# Reading a Nanobody Interface on the ParE Toxin

The most distinctive residue of this site is a glutamate: an acidic helix residue on a surface otherwise rich in arginine and lysine. The target is the ParE toxin of a bacterial toxin-antitoxin system, from Bacillota, and the binder is a nanobody. Structures and binding effects here are all model predictions, not experimental findings.

Target sequence: MRIEISRQAEKDLAKIEMPIRKRIIKELLDLENSLAGKDIKKLKGEIDRWRLRVGDYHIIMTIDQDKVIILVLHIGHRREIYR

Starting binder sequence: QVQLQESGGGLVQAGGSLRLSCAASGSITSINPMGWYRQAPGKEREFVAGIIIGDYEKYADSVKGRFTISRDNAKNTVYLQMNSLKPEDTAVYYCAVSLDTSLYKGMFAERNMDYWGQGTQVTVSS

Here is the predicted structure of the unmutated complex.
């Protein structure tokens, strides 16, 4: 899977402190080969929206199996916006 | 258009240190992968270190623990601190940047780099 970062997600990453930002990037890179063992859930009530959890942060993304692309839409702390 | 200017190369004795700098101008952001590559005489150019966002770093096995890459995003400048230098580190060192903002394990591969500096010579003597 290729991992594409939206402009909003880039802004979100820039606001996240070390070391969590580094951990998020590493977890996203690991998705290239496998989704196995990752805390990923499909979000109810939305078409093609998935949540990856890394610590207290949620990464909202789309998963296109046909194009083999994951698009990261935004990243936020679980306490601010919970889905 | 992106322009890259390397500096900081030179002659140093084995065990010594050098710090390379690569200033980037033009339209790039912190998510654009930047890296250092080197080419020794008679060898293919090889990956040395890469960085995105100033925090995520990757190193070639041959330099882990001796080299440190860092990035000042406000200046769009990447640094390579080279410690415990060996004669085997002798090479022309190139800075490069990719315009591809996708994250994948091959993102620092030479073939994915879009702009290159002219290179700076590092020579490590016995």
């Amino acid at each position: 899977m290729r991992i594409e970062i939206s402009r909003q997600a880039e802004k979100d990453l820039a606001k996240i402190e070390m070391p969590i930002r580094k951990r998020i990037i590493k977890e996203l890179l690991d998705l290239e080969n496998s989704l196995a063992g990752k805390d990923i859930k499909k979000l109810k009530g939305e078409i093609d929206r998935w949540r990856l959890r890394v610590g207290d942060y949620h990464i909202i993304m789309t998963i296109d199996q046909d194009k083999v692309i994951i698009l990261v839409l935004h990243i936020g702390h679980r306490r601010e916006i919970y889905r | 258009q992106v322009q890259l200017q390397e500096s900081g190369g030179g002659l140093v004795q084995a065990g010594g240190s050098l710090r390379l700098s690569c200033a980037a101008s033009g339209s790039i952001t912190s998510i654009n992968p930047m890296g250092w590559y080197r080419q020794a005489p008679g060898k293919e150019r090889e990956f040395v270190a890469g960085i995105i966002i100033g925090d995520y770093e990757k190193y070639a096995d041959s330099v882990k623990g001796r080299f440190t890459i860092s990035r000042d995003n406000a200046k769009n400048t990447v640094y390579l601190q080279m410690n415990s230098l060996k004669p085997e580190d002798t090479a022309v060192y190139y800075c490069a940047v990719s315009l591809d903002t996708s994250l994948y394990k091959g993102m620092f591969a030479e073939r994915n780099m879009d702009y290159w500096g002219q290179g700076t010579q590092v020579t490590v003597s016995s």

Both chains are numbered sequentially, so binder numbers do not follow an antibody scheme. The glutamate is target Glu10. In the starting model, binder Thr29 hydrogen-bonds to it and binder Ile31 packs against it, both from CDR1. CDR2 supplies Ile52, Ile53 and Tyr56 to a greasy patch that includes target Leu13, Ile25 and Leu29, while Asp55 pairs with target Arg21. In CDR3, Asp100 forms a salt bridge with target Arg2, Leu103 joins target Ile3 backbone to backbone, and Tyr104 and Lys105 lie against target Glu32.

Each problem below changes the parent sequence, meaning the best design so far. At first, that is the starting design.

## 1. T29D + S102T

Problem: One mutation is in CDR1 and the other in CDR3. How does the double mutant compare with the parent sequence?

Solution: It strongly underperforms in silico. In the parent, Thr29 hydrogen-bonds to target Glu10, and Ser102 makes only slight contact with Arg2, Ile3 and Glu4. The mutant has no reliable modelled placement, so its new contacts cannot be read. Putting a negative Asp29 near a negative glutamate may contribute, but the two mutations are not separated.

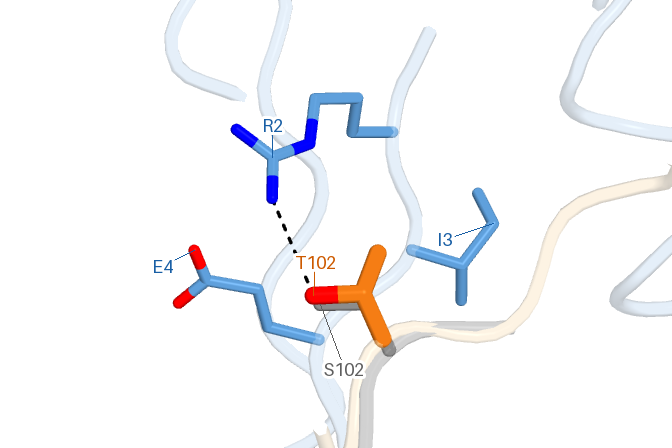
Close-up of S102T, with the old side chain in gray, the new one in orange and target residues Arg2, Ile3 and Glu4 in blue. Each close-up shows one of several predicted models, with close polar atoms joined by dashes; the text goes by what most predictions agree on, which may be fewer bonds.

## 2. S102T + L103Y

Problem: Two neighbouring CDR3 residues change in the same parent sequence. Is the mutant expected to help or hurt?

Solution: It is expected to hurt. Parent Leu103 shares a backbone-to-backbone hydrogen bond with target Ile3 and packs on Ile5, Leu28 and Leu29; Ser102 touches the target only lightly. The model does not settle on a position for the mutant. Perhaps the bulkier, more polar tyrosine fits this greasy patch poorly here, though the pair cannot assign blame.

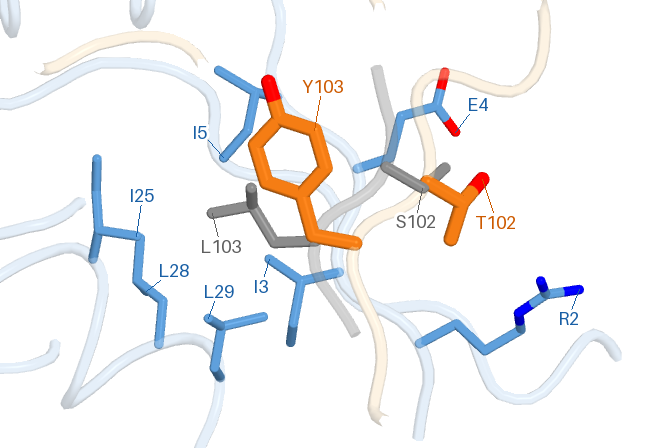
Close-up of L103Y and S102T, with target residues Arg2, Ile3, Glu4, Ile5, Ile25, Leu28 and Leu29.

## 3. L103Y

Problem: Now the CDR3 leucine alone becomes tyrosine, still in the starting design. What happens to predicted affinity?

Solution: Predicted affinity decreases. This mutant isolates the mutation, so in this background L103Y is unfavourable by itself. The leucine's packing on target Ile5, Leu28 and Leu29 is known, but the tyrosine's contacts are not, because its pose is uncertain. A size or polarity mismatch is a plausible inference, no more.

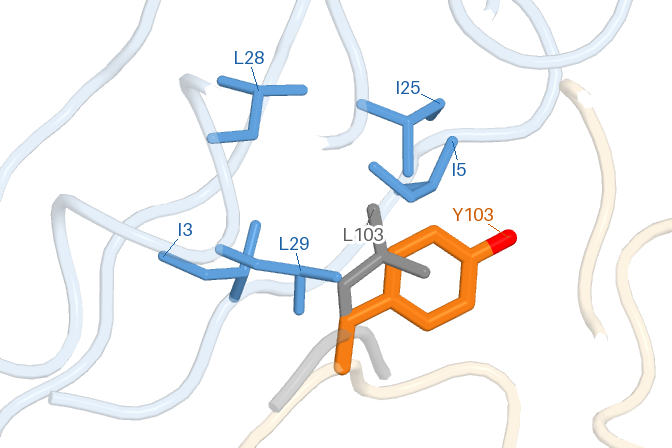
Close-up of L103Y, with target residues Ile3, Ile5, Ile25, Leu28 and Leu29.

## 4. T29D + S102T + E110A

Problem: The first pair of mutations returns with a third, in CDR3, where Glu110 loses its charged side chain. Does the triple mutant gain on the parent sequence?

Solution: No, it is predicted to bind worse. Glu110 has no steady target contact in the parent, so the model shows no interaction there to lose. Thr29's hydrogen bond to target Glu10 is again at stake, and again the mutant's pose is too uncertain to show what replaces it. The contacts leave the separate effects unresolved.

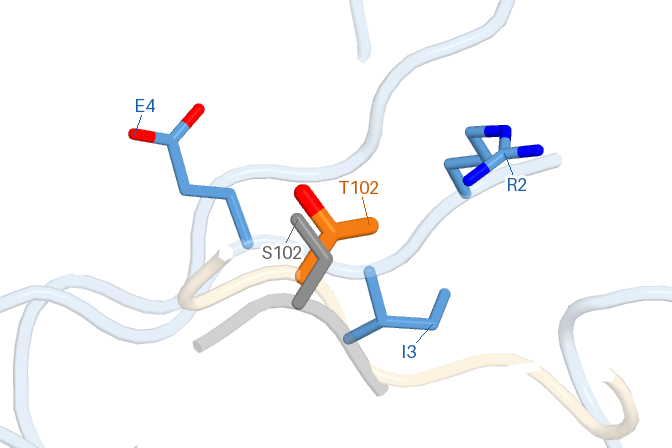
Close-up of S102T, with target residues Arg2, Ile3 and Glu4.

## 5. S30I + S102P + Y104N

Problem: A CDR1 serine becomes greasy, while CDR3 gains a proline and swaps a tyrosine for asparagine. How does this mutant rank?

Solution: It underperforms in silico. In the parent, Ser30 lightly touches target Glu10, Ser102 grazes the Arg2 strand, and Tyr104 packs on Arg2 and Glu32. No trustworthy mutant pose emerges. Asparagine is smaller than tyrosine and not aromatic, so lost packing at position 104 may matter, but three mutations share the result.

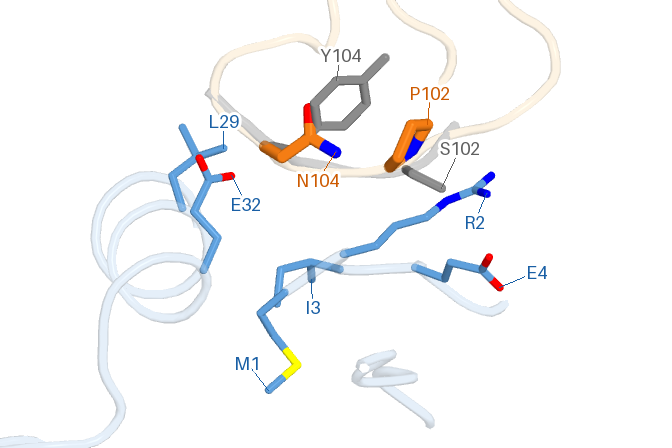
Close-up of Y104N and S102P, with target residues Met1, Arg2, Ile3, Glu4, Leu29 and Glu32.

## 6. L103S + Y104H

Problem: Two adjacent CDR3 side chains become smaller, one of them also much more polar. What is the predicted effect?

Solution: Predicted affinity decreases by a large margin. Parent Leu103 covers target Ile5, Leu28 and Leu29, and Tyr104 packs on Arg2 and Glu32. The mutant's own arrangement is unclear. A small, polar serine offers little to a hydrophobic patch, which probably contributes, although the histidine's share remains unknown.

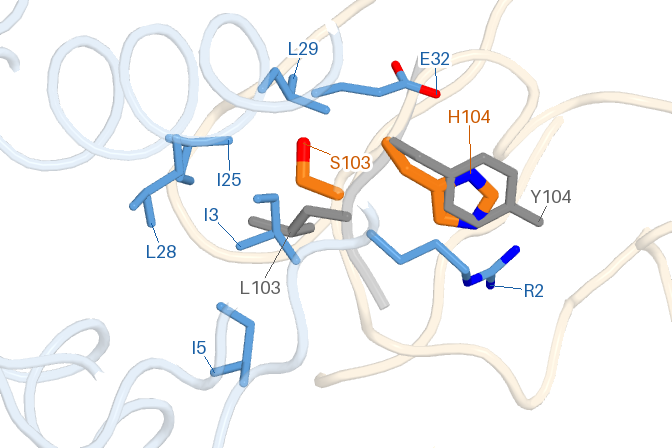
Close-up of L103S and Y104H, with the mutant laid onto the earlier design's pose and target residues Arg2, Ile3, Ile5, Ile25, Leu28, Leu29 and Glu32.

## 7. I31R + K105T

Problem: A greasy CDR1 residue becomes positively charged, and a CDR3 lysine becomes a small polar threonine. Does the parent sequence keep its place?

Solution: It does not: the mutant strongly outperforms it in silico and becomes the new parent. Ile31 only packs on target Glu10. Arg31 keeps that packing, adds a salt bridge to Glu10, and hydrogen-bonds to the backbone of Ile5, despite lying near the like-charged Arg7. At 105, the backbone hydrogen bond to Glu32 persists and threonine adds another. Nearby, Ser30 replaces Thr29 as a hydrogen-bonding partner of Glu10, and Ile53 shifts from Leu13 and Arg21 towards Ile5 and Glu10. Opposite charges at Arg31 and Glu10 likely help, but the credit is shared.

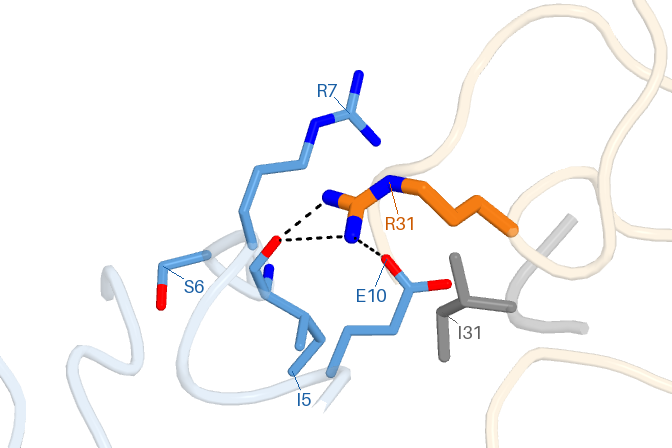
Close-up of I31R, with target residues Ile5, Ser6, Arg7 and Glu10.

## 8. T29D + L103Y

Problem: Two mutations already seen in other combinations now meet in the parent carrying Arg31 and Thr105. What is the outcome?

Solution: The mutant is predicted to bind better, and both mutations are carried forward. Thr29 has no steady contact in this parent; Asp29 lies near like-charged target Glu10, which does not look helpful. Tyr103 keeps the backbone bond to Ile3 and packs on Ile5 and Leu29, where Leu103 packed on Ile3, Ile5 and Ile25. Ile52 gains Leu29, and Ile53 gains Leu13 and Ile25, while Tyr56 loses Lys22. Tyrosine's larger surface may suit this new setting, but the pair does not prove it.

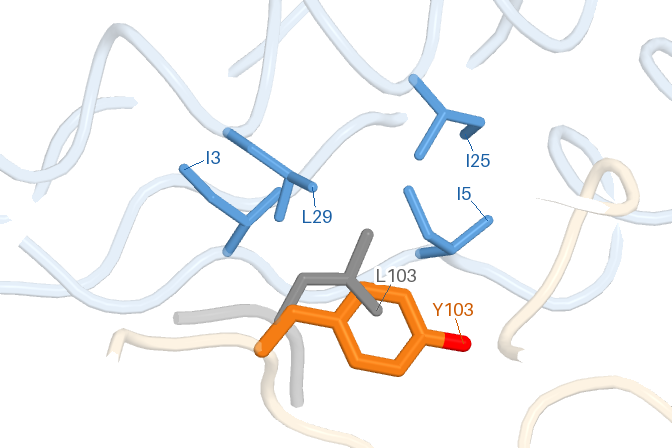
Close-up of L103Y, with target residues Ile3, Ile5, Ile25 and Leu29.

## 9. I53V

Problem: In CDR2, isoleucine loses a single carbon to become valine. Does so small a mutation register?

Solution: Yes, the mutant outperforms the parent sequence in silico, and Val53 is retained. Valine still packs on target Ile5, Glu10 and Leu13 but gives up Ile25. Around it, Gly54's backbone gains a hydrogen bond to Arg21, while Asp55 loses its salt bridge with that arginine and Ile52 loses Ile25. The mutation stands alone, so the gain belongs to it, yet these mixed contacts do not clearly explain why.

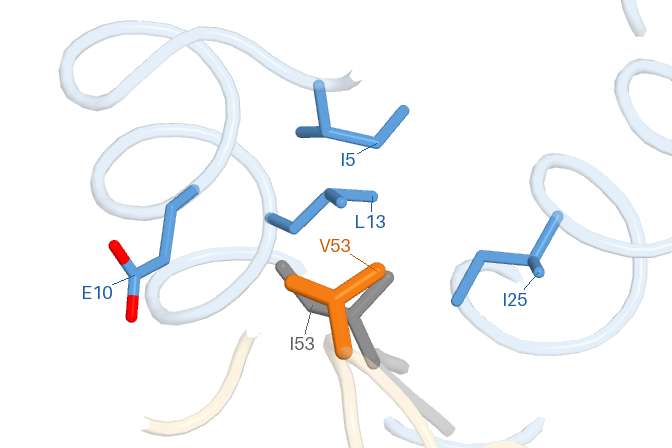
Close-up of I53V, with target residues Ile5, Glu10, Leu13 and Ile25.

## 10. G54Y + S102A

Problem: CDR2 gains a large aromatic side chain where it had none, and a CDR3 serine loses its hydroxyl. How does the mutant fare?

Solution: It is predicted to bind far worse. Tyr54 does reach target Glu10, with a hydrogen bond and packing, and also packs on Ala14. However, Gly54's backbone bond to Arg21 disappears, as do Arg31's salt bridge with Glu10 and Val53's packing on Ile5 and Glu10. Val53 gains Ile25, and Asp55 recovers its Arg21 salt bridge. Ala102 still packs on Arg2 but loses the serine's hydrogen bond. The bulky tyrosine may displace better partners of Glu10, though the alanine could also contribute.

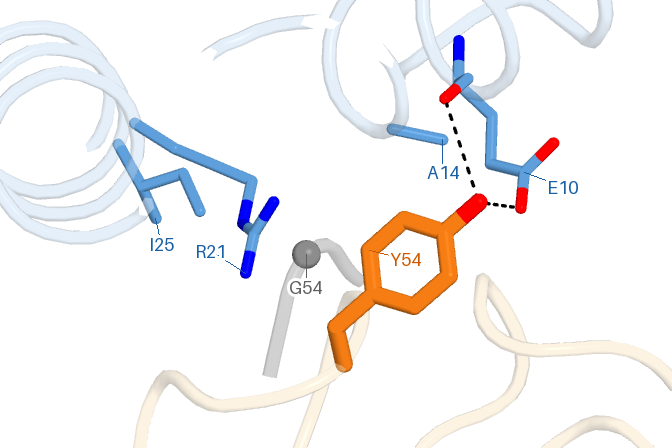
Close-up of G54Y, with target residues Glu10, Ala14, Arg21 and Ile25.

## 11. V53I + Y103I

Problem: Position 53 returns to isoleucine while the CDR3 tyrosine becomes isoleucine too. What does the model predict?

Solution: Predicted affinity decreases sharply. Oddly, both altered residues keep their listed partners: Ile5, Glu10 and Leu13 for position 53, and Ile3, Ile5 and Leu29 for position 103. Elsewhere, Gly54 loses its bond to target Arg21, Ser102 loses its bond to Arg2, and Ile52 trades Leu29 for Ile25; Asp55 regains its Arg21 salt bridge. Loss of the aromatic ring may matter, but the contacts do not account for so large a drop.

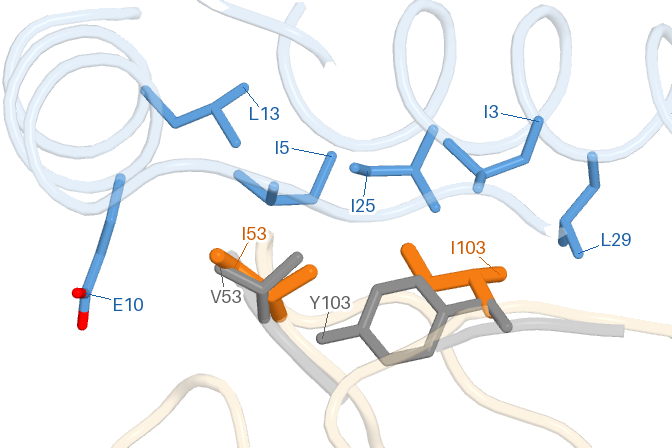
Close-up of Y103I and V53I, with target residues Ile3, Ile5, Glu10, Leu13, Ile25 and Leu29.

## 12. K58I + T101S + S102T

Problem: One CDR2 lysine becomes greasy, and two adjacent CDR3 residues exchange serine and threonine. Is this expected to help or hurt?

Solution: It is expected to help, and all three mutations join the parent sequence. Position 58 has no steady target contact before or after, and position 101 touches Ile3 and Glu4 only lightly in both forms. Thr102 keeps serine's hydrogen bond and packing on target Arg2 and adds packing on Glu4. Arg31 also gains Ser6, while Asp29 loses a salt bridge with Arg7. Threonine's extra methyl group may aid packing, but the three effects are not isolated.

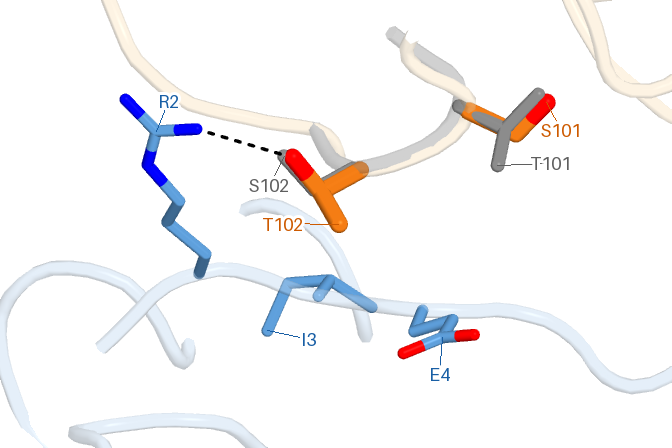
Close-up of S102T and T101S, with target residues Arg2, Ile3 and Glu4.

## 13. D100Y + Y103L

Problem: CDR3 loses a negative charge at one position and an aromatic ring at another. How does the mutant rank?

Solution: It strongly underperforms in silico. Asp100 forms a salt bridge with target Arg2; Tyr100 makes no steady contact. Leu103 preserves the backbone bond to Ile3 and the packing on Ile5 and Leu29. Thr102 also loses its hydrogen bond to Arg2, and Arg31 loses Ile5, while Asp29 regains Arg7. Removing the charge that complements Arg2 is a likely cost, shared with Y103L.

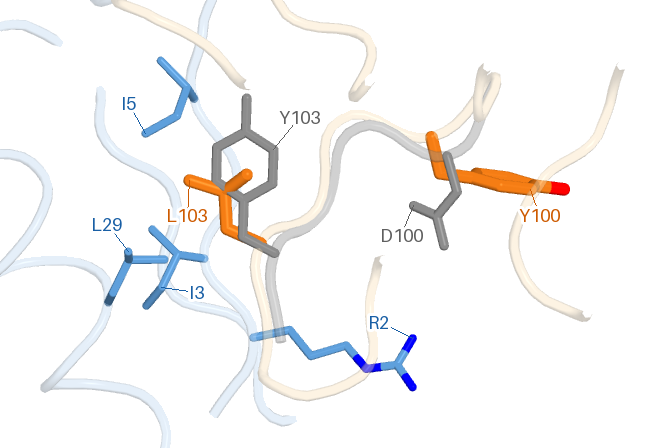
Close-up of Y103L and D100Y, with target residues Arg2, Ile3, Ile5 and Leu29.

## 14. Y103L

Problem: Here the tyrosine-to-leucine mutation stands alone. What does it do?

Solution: The mutant is predicted to bind worse, so Tyr103 is favoured over leucine in this background. Leu103 keeps the backbone bond to target Ile3 and packs on Ile3 and Leu29, but no longer on Ile5. Arg31 loses packing on Ile5 and Ser6, and Val53 loses Leu13, although Asp29 regains its salt bridge with Arg7. Tyrosine's larger aromatic surface may support the surrounding packing better.

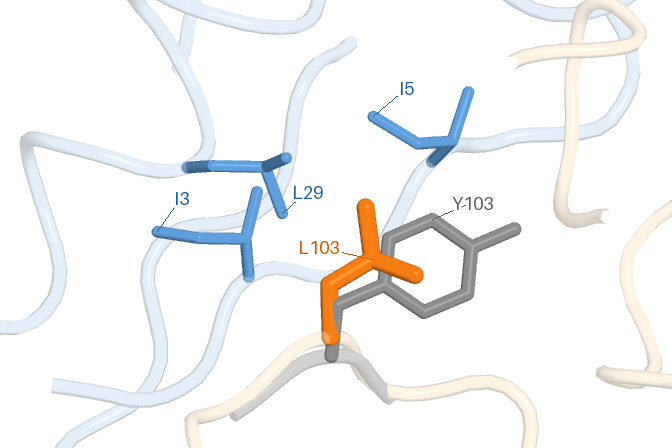
Close-up of Y103L, with target residues Ile3, Ile5 and Leu29.

## 15. D29N + D55L

Problem: Two aspartates lose their charge, one in CDR1 and one in CDR2. Does this improve the match to the target?

Solution: No, predicted affinity falls by a large margin. Parent Asp29 sits near like-charged target Glu10, while Asp55 lightly touches Met18 and Arg21. The mutant's placement is unresolved. Leucine cannot offer a negative charge to Arg21, a possible cost, but neither mutation can be blamed alone.

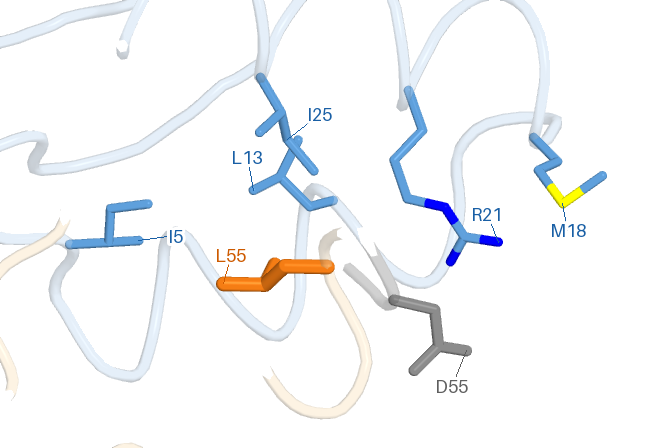
Close-up of D55L, with target residues Ile5, Leu13, Met18, Arg21 and Ile25.

## 16. D29N + D100E + Y103V

Problem: One mutation removes a charge, one keeps it on a longer side chain, and one replaces an aromatic ring with a small greasy group. What follows?

Solution: The mutant performs far worse in silico. Glu100 retains the salt bridge with target Arg2, so losing that pairing is not the explanation. Asn29 makes no steady contact. Val103 keeps the backbone bond to Ile3 but packs on Ile3 and Leu29 instead of Ile5 and Leu29. Arg31 loses Ile5 and Ser6, and Ile52 loses Leu29. Valine's smaller surface may weaken the packing, with the other mutations still in play.

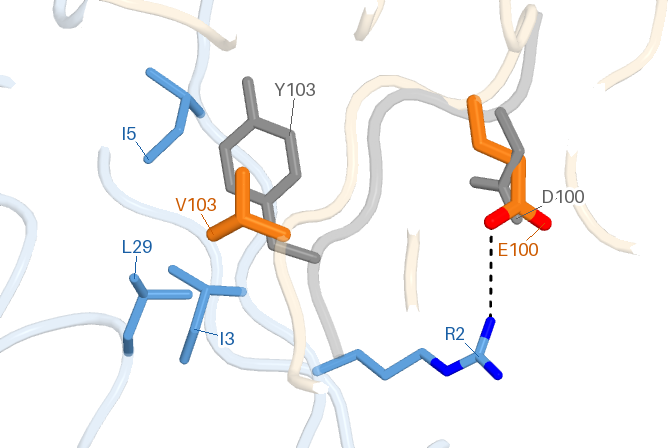
Close-up of Y103V and D100E, with target residues Arg2, Ile3, Ile5 and Leu29.

## 17. S30G + R31F

Problem: Two neighbouring CDR1 residues lose their polar side chains, one replaced by a ring. Can packing substitute for polarity?

Solution: Not according to the model, which predicts worse binding. Phe31 still packs on target Ile5, Ser6, Arg7 and Glu10, but Arg31's salt bridge with Glu10 and hydrogen bond to Ile5's backbone are gone. Gly30 also loses serine's hydrogen bond to Glu10. Ile52 and Val53 each lose a leucine contact, though Tyr103 gains Ile3. An uncharged ring cannot replace arginine's charge pairing, a likely part of the joint loss.

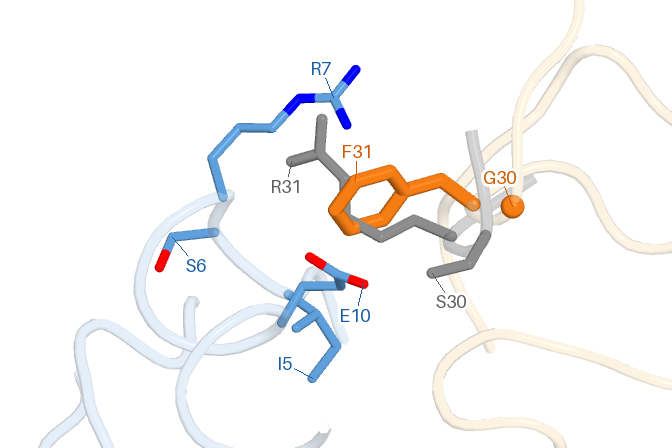
Close-up of R31F and S30G, with target residues Ile5, Ser6, Arg7 and Glu10.

## 18. Y56W + D100Q + Y104Q

Problem: A CDR2 tyrosine becomes a larger aromatic, while two CDR3 residues become glutamine. How does the mutant compare?

Solution: It is predicted to bind far worse. Parent Tyr56 packs on target Lys22, Ile25, Lys26 and Leu29; Asp100 forms a salt bridge with Arg2; and Tyr104 packs on Arg2. The mutant has no dependable pose. Neutral glutamine cannot form Asp100's salt bridge, which may contribute, but the three mutations remain entangled.

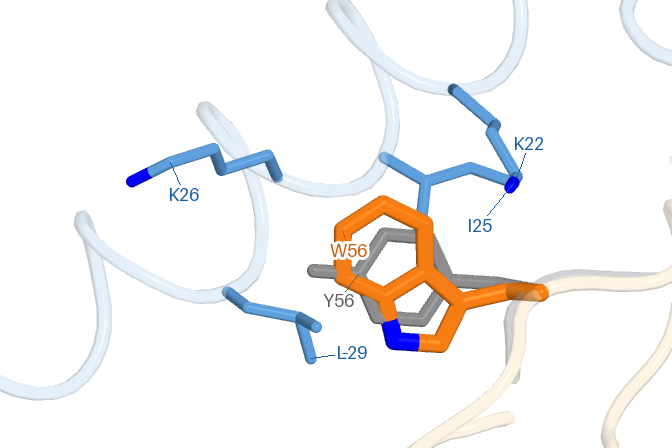
Close-up of Y56W, with target residues Lys22, Ile25, Lys26 and Leu29.

## The resulting design

The overall best is the parent sequence left by K58I + T101S + S102T. It carries T29D, I31R, I53V, K58I, T101S, S102T, L103Y and K105T, and is predicted to bind far better than the starting design.

Final binder sequence: QVQLQESGGGLVQAGGSLRLSCAASGSIDSRNPMGWYRQAPGKEREFVAGIIVGDYEIYADSVKGRFTISRDNAKNTVYLQMNSLKPEDTAVYYCAVSLDSTYYTGMFAERNMDYWGQGTQVTVSS

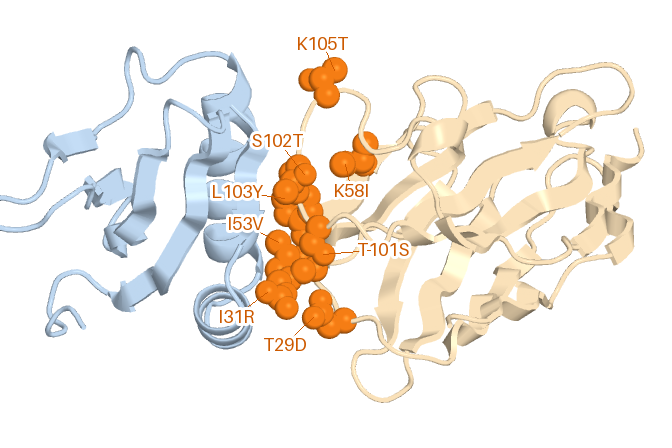
The whole final complex, with the target in pale blue, the binder in pale orange and side chains that differ from the start as orange spheres.

## What this target wants from a binder

Around target Glu10, the predictions favor a positive, hydrogen-bonding side chain at binder position 31, with a small polar Ser30 beside it. Arginine arrives in a winning pair and phenylalanine appears in a losing one, so the case is consistent but not isolated. Position 29 is less settled: aspartate appears in both losing and winning mutants, and its closeness to Glu10 is no evident advantage.

At target Arg2, the predictions favor a negative charge at position 100. Tyrosine and glutamine both occur in losing mutants; glutamate keeps the salt bridge but also loses in company, so charge alone may not suffice. Thr102 and Tyr104 add contact with Arg2. Every replacement tried at 104 loses, though always alongside other mutations.

Over the greasy patch, position 103 depends on its surroundings. Tyrosine alone hurts the starting design, yet reverting it to leucine alone hurts the later one. Its backbone bond to Ile3 survives in every mutant with a readable pose there, so that bond does not explain the differences. Val53 is favoured over isoleucine when tested alone, and Tyr56 spans both greasy and basic residues. Thr105 serves Glu32.

What the predictions advise avoiding is bulk at Gly54, lost charge at positions 31 and 100, and small or polar replacements at 103 that sacrifice packing. Most of these cautions come from combined mutations, so each is best tested singly, and in the background where it will be used.